# Changing a nanobody against the RQC P-site tRNA stabilizing factor

Target, the Terrabacteria group RQC P-site tRNA stabilizing factor (possibly one domain): MRLDKWLKVSRLIKRRTVANEACDNARVTANGRPVKASYDVKAGDVLELRFGERTVKVEVLSVAEHVGKAGAPALYKELL

Starting nanobody, numbered sequentially like the target: QVKLEESGGGSVQAGGSLRLSCAASGHSISSAVVGWFRQVPGKEREGVARIADGGSDTWYADSVRDRFTISQDNAKNTVYLQMNSLKLEDTAIYYCTLGPEDRPFSFPEVYVWGQGTQVTVSS

Predicted starting complex, target first:
């Protein structure tokens, strides 16, 4: 699944266009490397999302296409 | 300040039932994702069940599907976890959690956690 789509489906970023721009501005890393919006996300990937001074780190647990609000948090585990 | 108070934990024999409650203050549960995680000492915490969209959207872990039911009372701002057909493997500390339905672009919010309630299932 494309990274920008996965960020929207997981609800870590509300809008796909915002997720795409974050990737294009090198605000997202996968396994320590900056990645494009087209990066193929896999279970086990460790993503870091940078928003100004704050960074959020998650492990990808699943790449499902159709999840509700209650199910979206099951797609990842937030890391400290 | 958002606070979560869990209750309803305790000891029960295998095959028995318990009902957990999570009373929230400082935020409406009807505009949040509220749920339960559990943790066995020495293991990673795992998601158990979640409820969203004012009660109309639910999720269950495969290990508890068809045995556990999550529900809410919006008037009491409280979420319940009905746990039926309990197994030894369900023994854990159960944590209520509350988080946003979507993260905003300026992305600071994380889940709020309760203090936890012990559930012990014995044979």
């Amino acid at each position: 699944m494309r990274l920008d789509k996965w960020l929207k489906v997981s609800r870590l970023i509300k809008r796909r266009t915002v997720a795409n721009e974050a990737c294009d501005n090198a605000r997202v890393t996968a396994n320590g490397r900056p990645v494009k919006a087209s990066y193929d996300v896999k279970a086990g990937d460790v993503l870091e999302l940078r928003f100004g001074e704050r960074t959020v780190k998650v492990e990808v647990l699943s790449v499902a296409e159709h999840v509700g609000k209650a199910g979206a948090p099951a797609l990842y585990k937030e890391l400290l | 300040q958002v606070k979560l108070e869990e209750s309803g934990g305790g000891s029960v024999q295998a095959g028995g039932s318990l009902r957990l409650s999570c009373a929230a203050s400082g935020h409406s549960i009807s505009s949040a994702v509220v749920g339960w995680f559990r943790q066995v000492p020495g293991k990673e915490r795992e998601g158990v069940a979640r409820i969203a969209d004012g009660g109309s959207d639910t999720w269950y872990a495969d290990s508890v599907r068809d045995r556990f039911t999550i529900s809410q009372d919006n008037a009491k701002n409280t979420v319940y976890l009905q746990m039926n057909s309990l197994k030894l493997e369900d023994t854990a500390i159960y944590y209520c959690t509350l988080g946003p339905e979507d993260r905003p672009f300026s992305f600071p919010e994380v889940y709020v956690w309760g203090q936890g309630t012990q559930v012990t299932v014995s044979s």

All structures and binding effects here are computed predictions, not laboratory measurements.

## Gly99→Glu/Pro104→Glu

Neither of these binder CDR3 residues touches the target steadily. The mutant is expected to be a much stronger binder and becomes the working design. Glu99 forms salt bridges with target Arg11 and Lys14. Glu104 pairs with target Arg15, packs against Val18 and makes a backbone hydrogen bond with Lys14. Both acids probably suit this basic loop, and replacing proline frees a backbone NH, but their contributions cannot be separated.

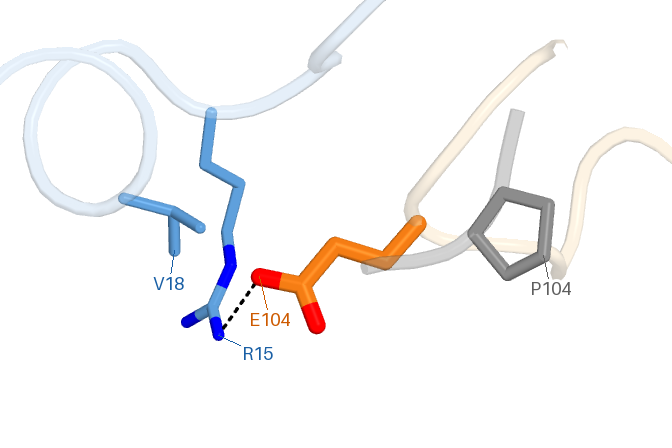
Pro104→Glu beside target Arg15 and Val18, with the old side chain gray, the new one orange and target residues blue. The close-ups each come from a single predicted structure, whose polar contacts are dashed; some don't hold up in repeat predictions, and the text doesn't count them.

## Ser106→Glu

Binder Ser106 hydrogen-bonds to the backbone of target Arg11 and Leu12. With glutamate here, a much weaker binder is expected. Glu106 lies against target Arg11 and Lys14 and forms a salt bridge with Arg11, but both original bonds vanish. A close fit to the target's backbone seems to matter more than another charge pair.

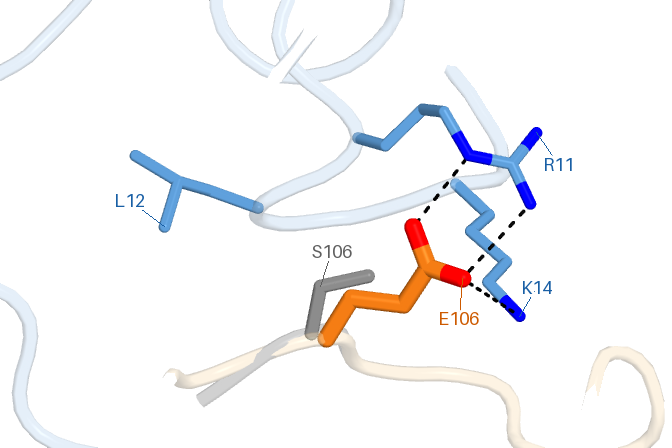
Ser106→Glu with target Arg11, Leu12 and Lys14.

## Ala52→Trp/Asp57→Glu/Trp59→Met

In CDR2, Ala52 grazes target Lys69 and Ala70. Asp57 lies against target Gly68 and Ala70 and bonds to the backbone of Lys69 and Ala70, while Trp59 covers Ala70, Gly71 and Ala74. This mutant is expected to be a far weaker binder. It cannot be placed reliably on the target, so any explanation, such as crowding or the loss of a flat ring over small residues, is speculative.

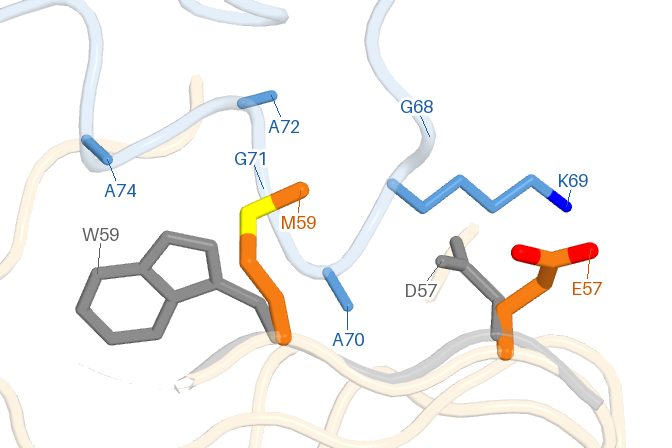
Trp59→Met and Asp57→Glu, laid onto the earlier design's pose, with target Gly68 through Ala72 and Ala74.

## Val33→Asp

Val33, in CDR1, rests against target Lys69. The change is expected to make a weaker binder. Asp33 still touches the lysine but forms no salt bridge, binder Glu99 loses target Arg11, and binder Glu109 sits near the like-charged target Glu78. Position 33 probably favors a nonpolar partner for the lysine's hydrocarbon stem.

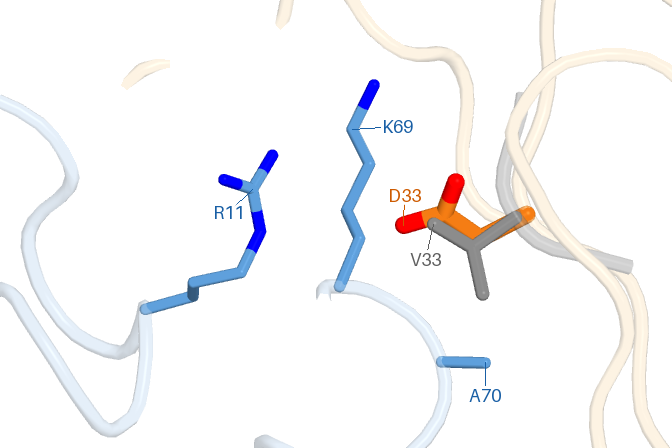
Val33→Asp with target Arg11, Lys69 and Ala70.

## Arg103→Asp/Glu104→Trp/Glu109→Gln

Binder Arg103 bonds through its backbone to target Lys14. Glu104 engages target Lys14, Arg15 and Val18, and Glu109 pairs with target Arg54. The result is expected to be a much weaker binder. No dependable pose emerges; removing two acids that formed salt bridges is a plausible cause, though no single change can be blamed.

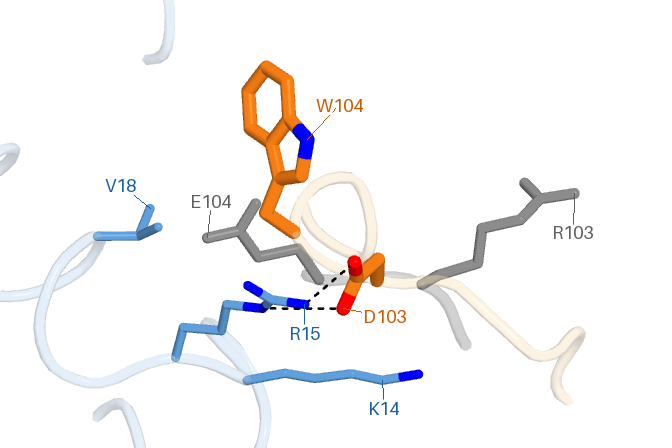
Glu104→Trp and Arg103→Asp with target Lys14, Arg15 and Val18.

## Val33→Ile/Pro108→Gly/Glu109→Gly

Binder Val33 contacts target Lys69, Pro108 sits against target Val56 and Glu78, and Glu109 pairs with target Arg54. Together the changes are expected to give a weaker binder. Ile33 keeps the lysine contact and Gly108 finds backbone bonds to target Arg11 and Leu12, but Gly109 only brushes target Arg54 and Tyr76. Adjacent glycines may loosen CDR3 while giving up packing and a salt bridge.

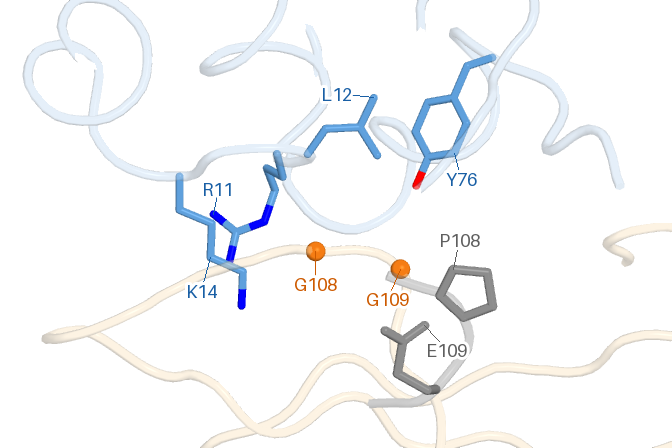
Pro108→Gly and Glu109→Gly, with the old binder laid onto the new pose, near target Arg11, Leu12, Lys14 and Tyr76.

## Asp57→Glu/Phe105→Tyr/Ser106→Pro

Binder Asp57 grips the target's Gly68–Ala70 stretch, Phe105 nestles against target Ile13, Val18 and Phe51, and Ser106 bonds to target Arg11 and Leu12. A far weaker binder is expected. Glu57 preserves the aspartate's contacts, which points toward CDR3. There Tyr105 retains only target Phe51, and Pro106, lacking both a hydroxyl and a backbone NH, loses the serine's hydrogen bonds.

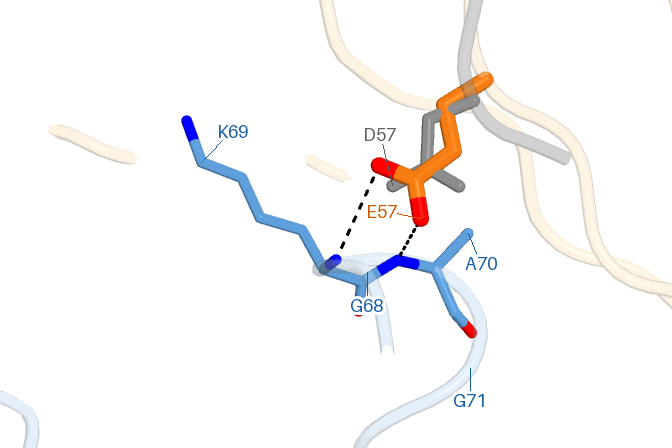
Asp57→Glu with target Gly68, Lys69, Ala70 and Gly71.

## Ser106→Thr

This change again concerns the binder serine that bonds to target Arg11 and Leu12. The mutant is expected to be an equally strong binder, and the working design keeps serine. Thr106 makes both bonds, suggesting that a small hydroxyl-bearing residue fits even with an extra methyl group.

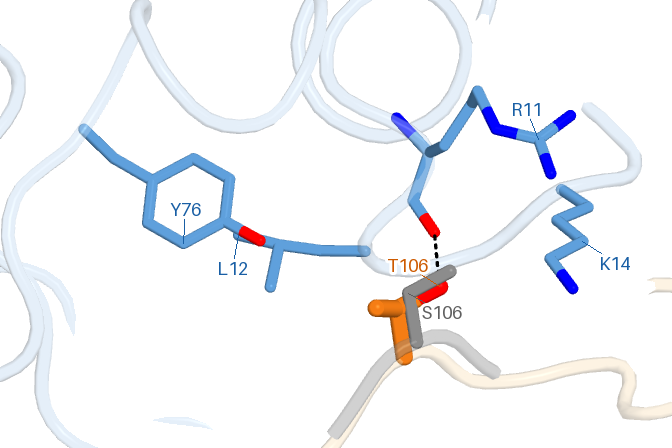
Ser106→Thr with target Arg11, Leu12, Lys14 and Tyr76.

## Val33→Ile/Glu109→Ser/Val110→Asp

Binder Val33 touches target Lys69 and Glu109 pairs with target Arg54, while Val110 has no lasting contact. This combination is expected to be a stronger binder, and all three changes enter the working design. Ile33 stays against the lysine, Ser109 hydrogen-bonds to target Glu78, and Asp110 takes over the Arg54 salt bridge. Moving the acid along one position may satisfy the arginine while sparing Glu78 a like charge, although no change is tested alone. The gain comes despite binder Glu99 and Ser106 losing their bonds to target Arg11.

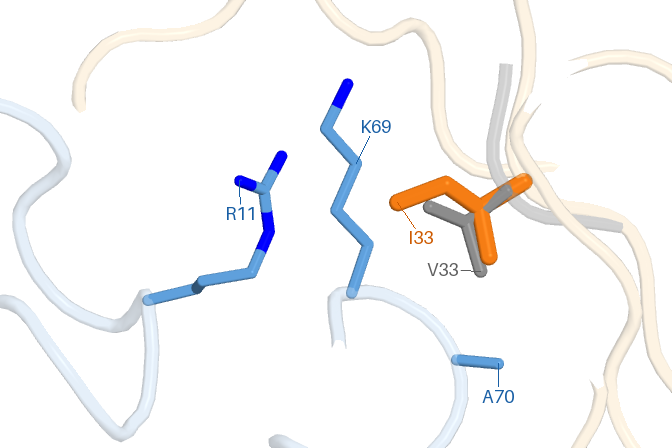
Val33→Ile with target Arg11, Lys69 and Ala70.

## Arg103→Glu

Binder Arg103 holds target Lys14 through a backbone hydrogen bond. Reversing its charge is expected to yield a weaker binder. Glu103 keeps that bond and adds no salt bridge, while binder Phe107 shifts from target Arg54 and Glu78 toward Leu12. The contacts offer no clear explanation; another acid may disturb an already acidic loop.

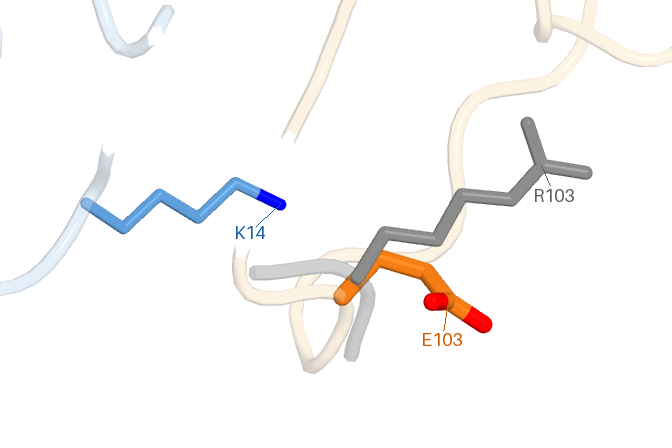
Arg103→Glu with target Lys14.

## Glu99→Asp/Ser106→Asn/Tyr111→Glu

Binder Glu99 pairs with target Lys14, Ser106 shares a backbone bond with target Leu12, and Tyr111 skims target Pro73 and Tyr76. The mutant is expected to be a weaker binder than the working design. Asn106 keeps the backbone bond, but neither Asp99 nor Glu111 holds a steady contact. Aspartate may be too short to reach the lysine, one possible cost among the three changes.

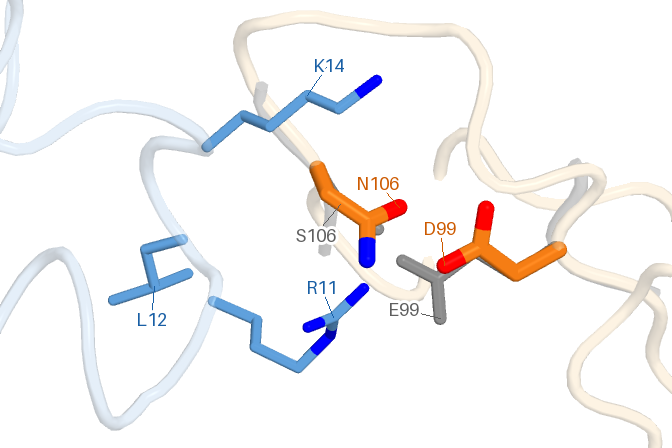
Ser106→Asn and Glu99→Asp with target Arg11, Leu12 and Lys14.

## Phe105→Ser/Ser106→Tyr/Ser109→His

Binder Phe105 lies against target Ile13, Val18 and Phe51, Ser106 bonds to target Leu12, and Ser109 to target Glu78. Here the expectation is a much weaker binder. His109 still bonds to Glu78. Ser105 picks up target Leu12 but abandons the phenylalanine's hydrophobic patch, and Tyr106 merely grazes target Tyr76. Swapping large for small and small for large probably spoils the loop's fit.

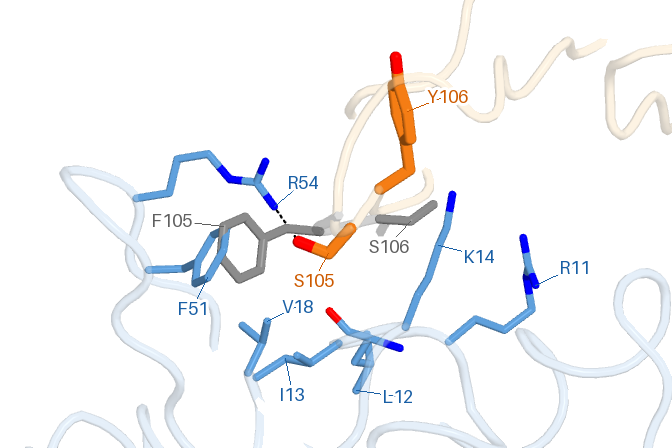
Phe105→Ser and Ser106→Tyr with target Arg11 through Lys14, Val18, Phe51 and Arg54.

## Glu104→Asp/Phe105→Trp/Tyr111→Trp

Binder Glu104 engages target Lys14, Arg15 and Val18, Phe105 occupies the hydrophobic patch, and Tyr111 lightly touches target Pro73 and Tyr76. Neither a stronger nor a weaker binder is expected, so the working design stands. Trp105 extends its packing to target Ala22 and Leu49, and Trp111 rests on Pro73, but Asp104 loses Arg15. Added packing may offset the lost salt bridge.

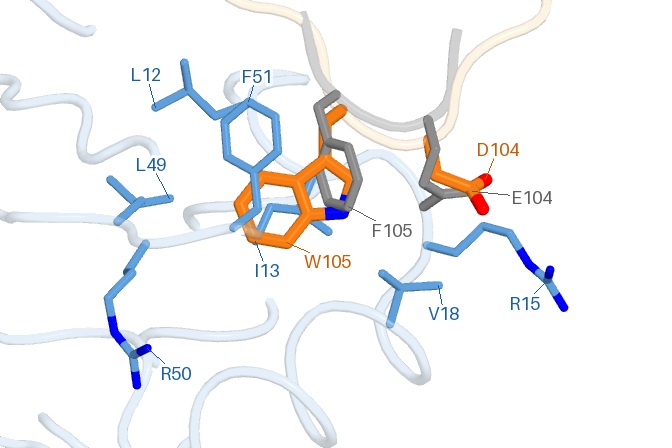
Phe105→Trp and Glu104→Asp with target Leu12, Ile13, Arg15, Val18 and Leu49 through Phe51.

## Ser31→Thr/Arg103→Ser/Glu104→Asp

Ser31, in CDR1, has no regular target partner. Binder Arg103 and Glu104 both bond to target Lys14, and Glu104 also reaches Arg15 and Val18. These changes are expected to produce a weaker binder. Thr31 remains unengaged and Ser103 keeps its backbone bond, but Asp104 retains only its backbone bond to Lys14. The shorter acid again misses Arg15, this time with no added packing, though losing binder Arg103 may also contribute.

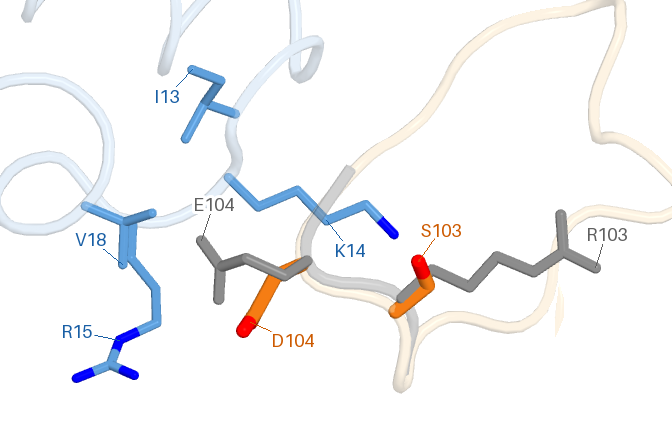
Glu104→Asp and Arg103→Ser with target Ile13, Lys14, Arg15 and Val18.

## Phe107→Ala

Binder Phe107 presses against target Arg54, Val56 and Glu78. With alanine, the mutant is expected to be a stronger binder, and it becomes the working design. Ala107 touches only Val56, yet binder Glu99 and Glu101 both gain salt bridges to target Arg11, and Phe105 reaches target Leu49. Although a few other contacts lapse, removing the ring probably lets CDR3 settle more favorably.

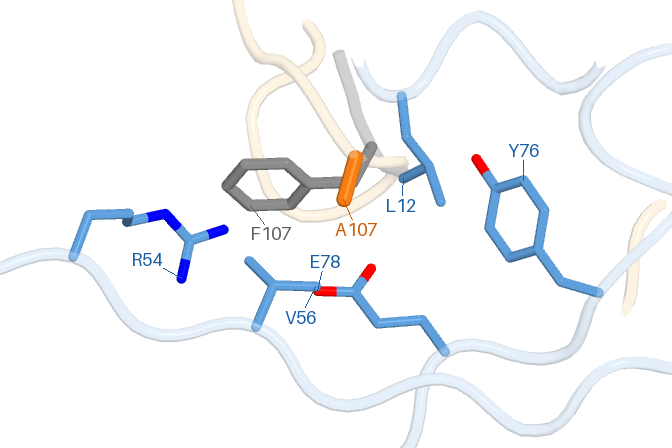
Phe107→Ala with target Leu12, Arg54, Val56, Tyr76 and Glu78.

## Thr58→Phe

Thr58, in CDR2, makes only glancing contact with target Ala70. The mutant is expected to be about as strong a binder as the working design, which retains threonine. Phe58 is just as peripheral, so its ring apparently finds little to bury itself against.

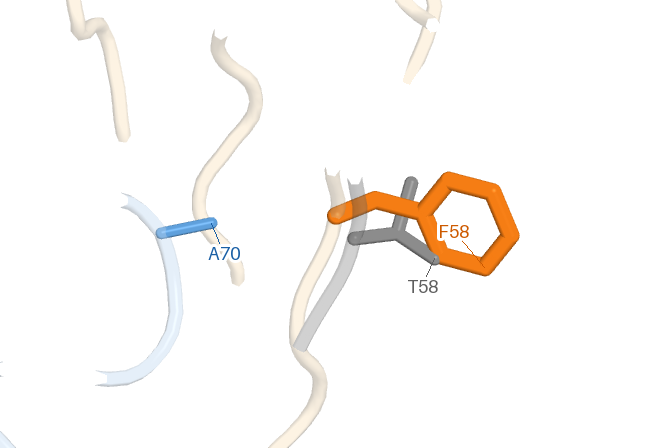
Thr58→Phe with target Ala70.

## Glu99→Ser/Ala107→Val/Pro108→Ile

Binder Glu99 bridges target Arg11 and Lys14, Ala107 touches target Val56, and Pro108 lies against target Tyr76 and Glu78. A weaker binder is expected from this trio. Val107 packs more widely, adding target Leu12, Tyr76 and Glu78, and Ile108 contacts target Pro73 and Tyr76. However, Ser99 makes no steady contact and binder Glu101 loses its Arg11 salt bridge. The extra packing seems not to repay the lost charge pairs.

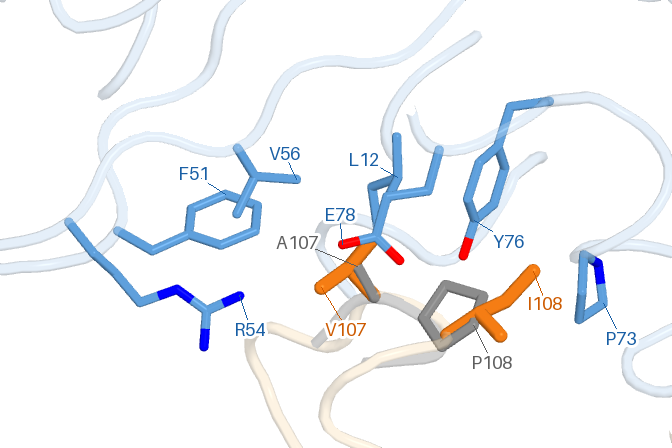
Ala107→Val and Pro108→Ile with target Leu12, Phe51, Arg54, Val56, Pro73, Tyr76 and Glu78.

## What this target wants from a binder

The best design carries Val33→Ile/Gly99→Glu/Pro104→Glu/Phe107→Ala/Glu109→Ser/Val110→Asp and is expected to be a much stronger binder than the starting nanobody.

Its sequence is: QVKLEESGGGSVQAGGSLRLSCAASGHSISSAIVGWFRQVPGKEREGVARIADGGSDTWYADSVRDRFTISQDNAKNTVYLQMNSLKLEDTAIYYCTLEPEDREFSAPSDYVWGQGTQVTVSS

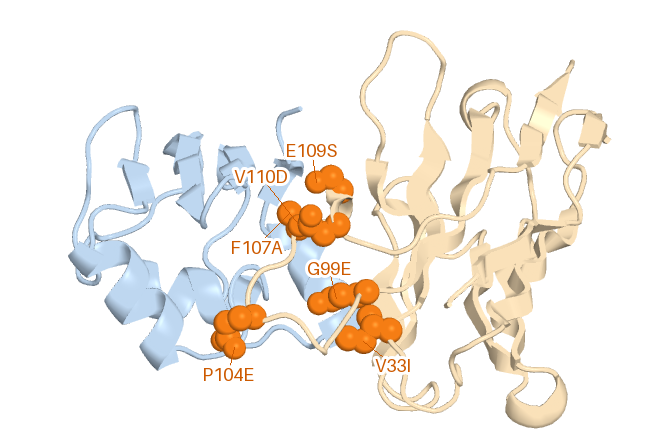
The final complex, with the target pale blue, the binder pale orange and side chains that differ from the start as orange spheres.

The predictions favor acids placed to reach the target's basic residues. Binder Glu99, Glu101 and Glu104 serve target Arg11, Lys14 and Arg15, with glutamate reaching partners that aspartate misses at 99 and 104. Binder Asp110 pairs with target Arg54, beside a neutral Ser109 that bonds to target Glu78.

In the middle of CDR3, they favor a large nonpolar ring at 105, which finally packs against target Leu49, Phe51, Arg54 and Val56. Position 106 suits serine or threonine, keeping the backbone bond to target Leu12, and 107 suits alanine over phenylalanine.

The target's Gly68–Ala74 stretch is held by binder Arg50, Asp53, Asp57 and Trp59, with a nonpolar residue at 33 against target Lys69. Framework Glu44 pairs with target Lys77. Most of these are retained contacts that were never tested singly.

The predictions disfavor adding acid indiscriminately: at binder positions 33, 103 and 106, each such change alone is expected to weaken binding. Combinations that strip the ring from 105, put proline or tyrosine at 106, or place glycines at 108 and 109 also fare poorly. A new contact appears to help only when the neighboring loop keeps its fit.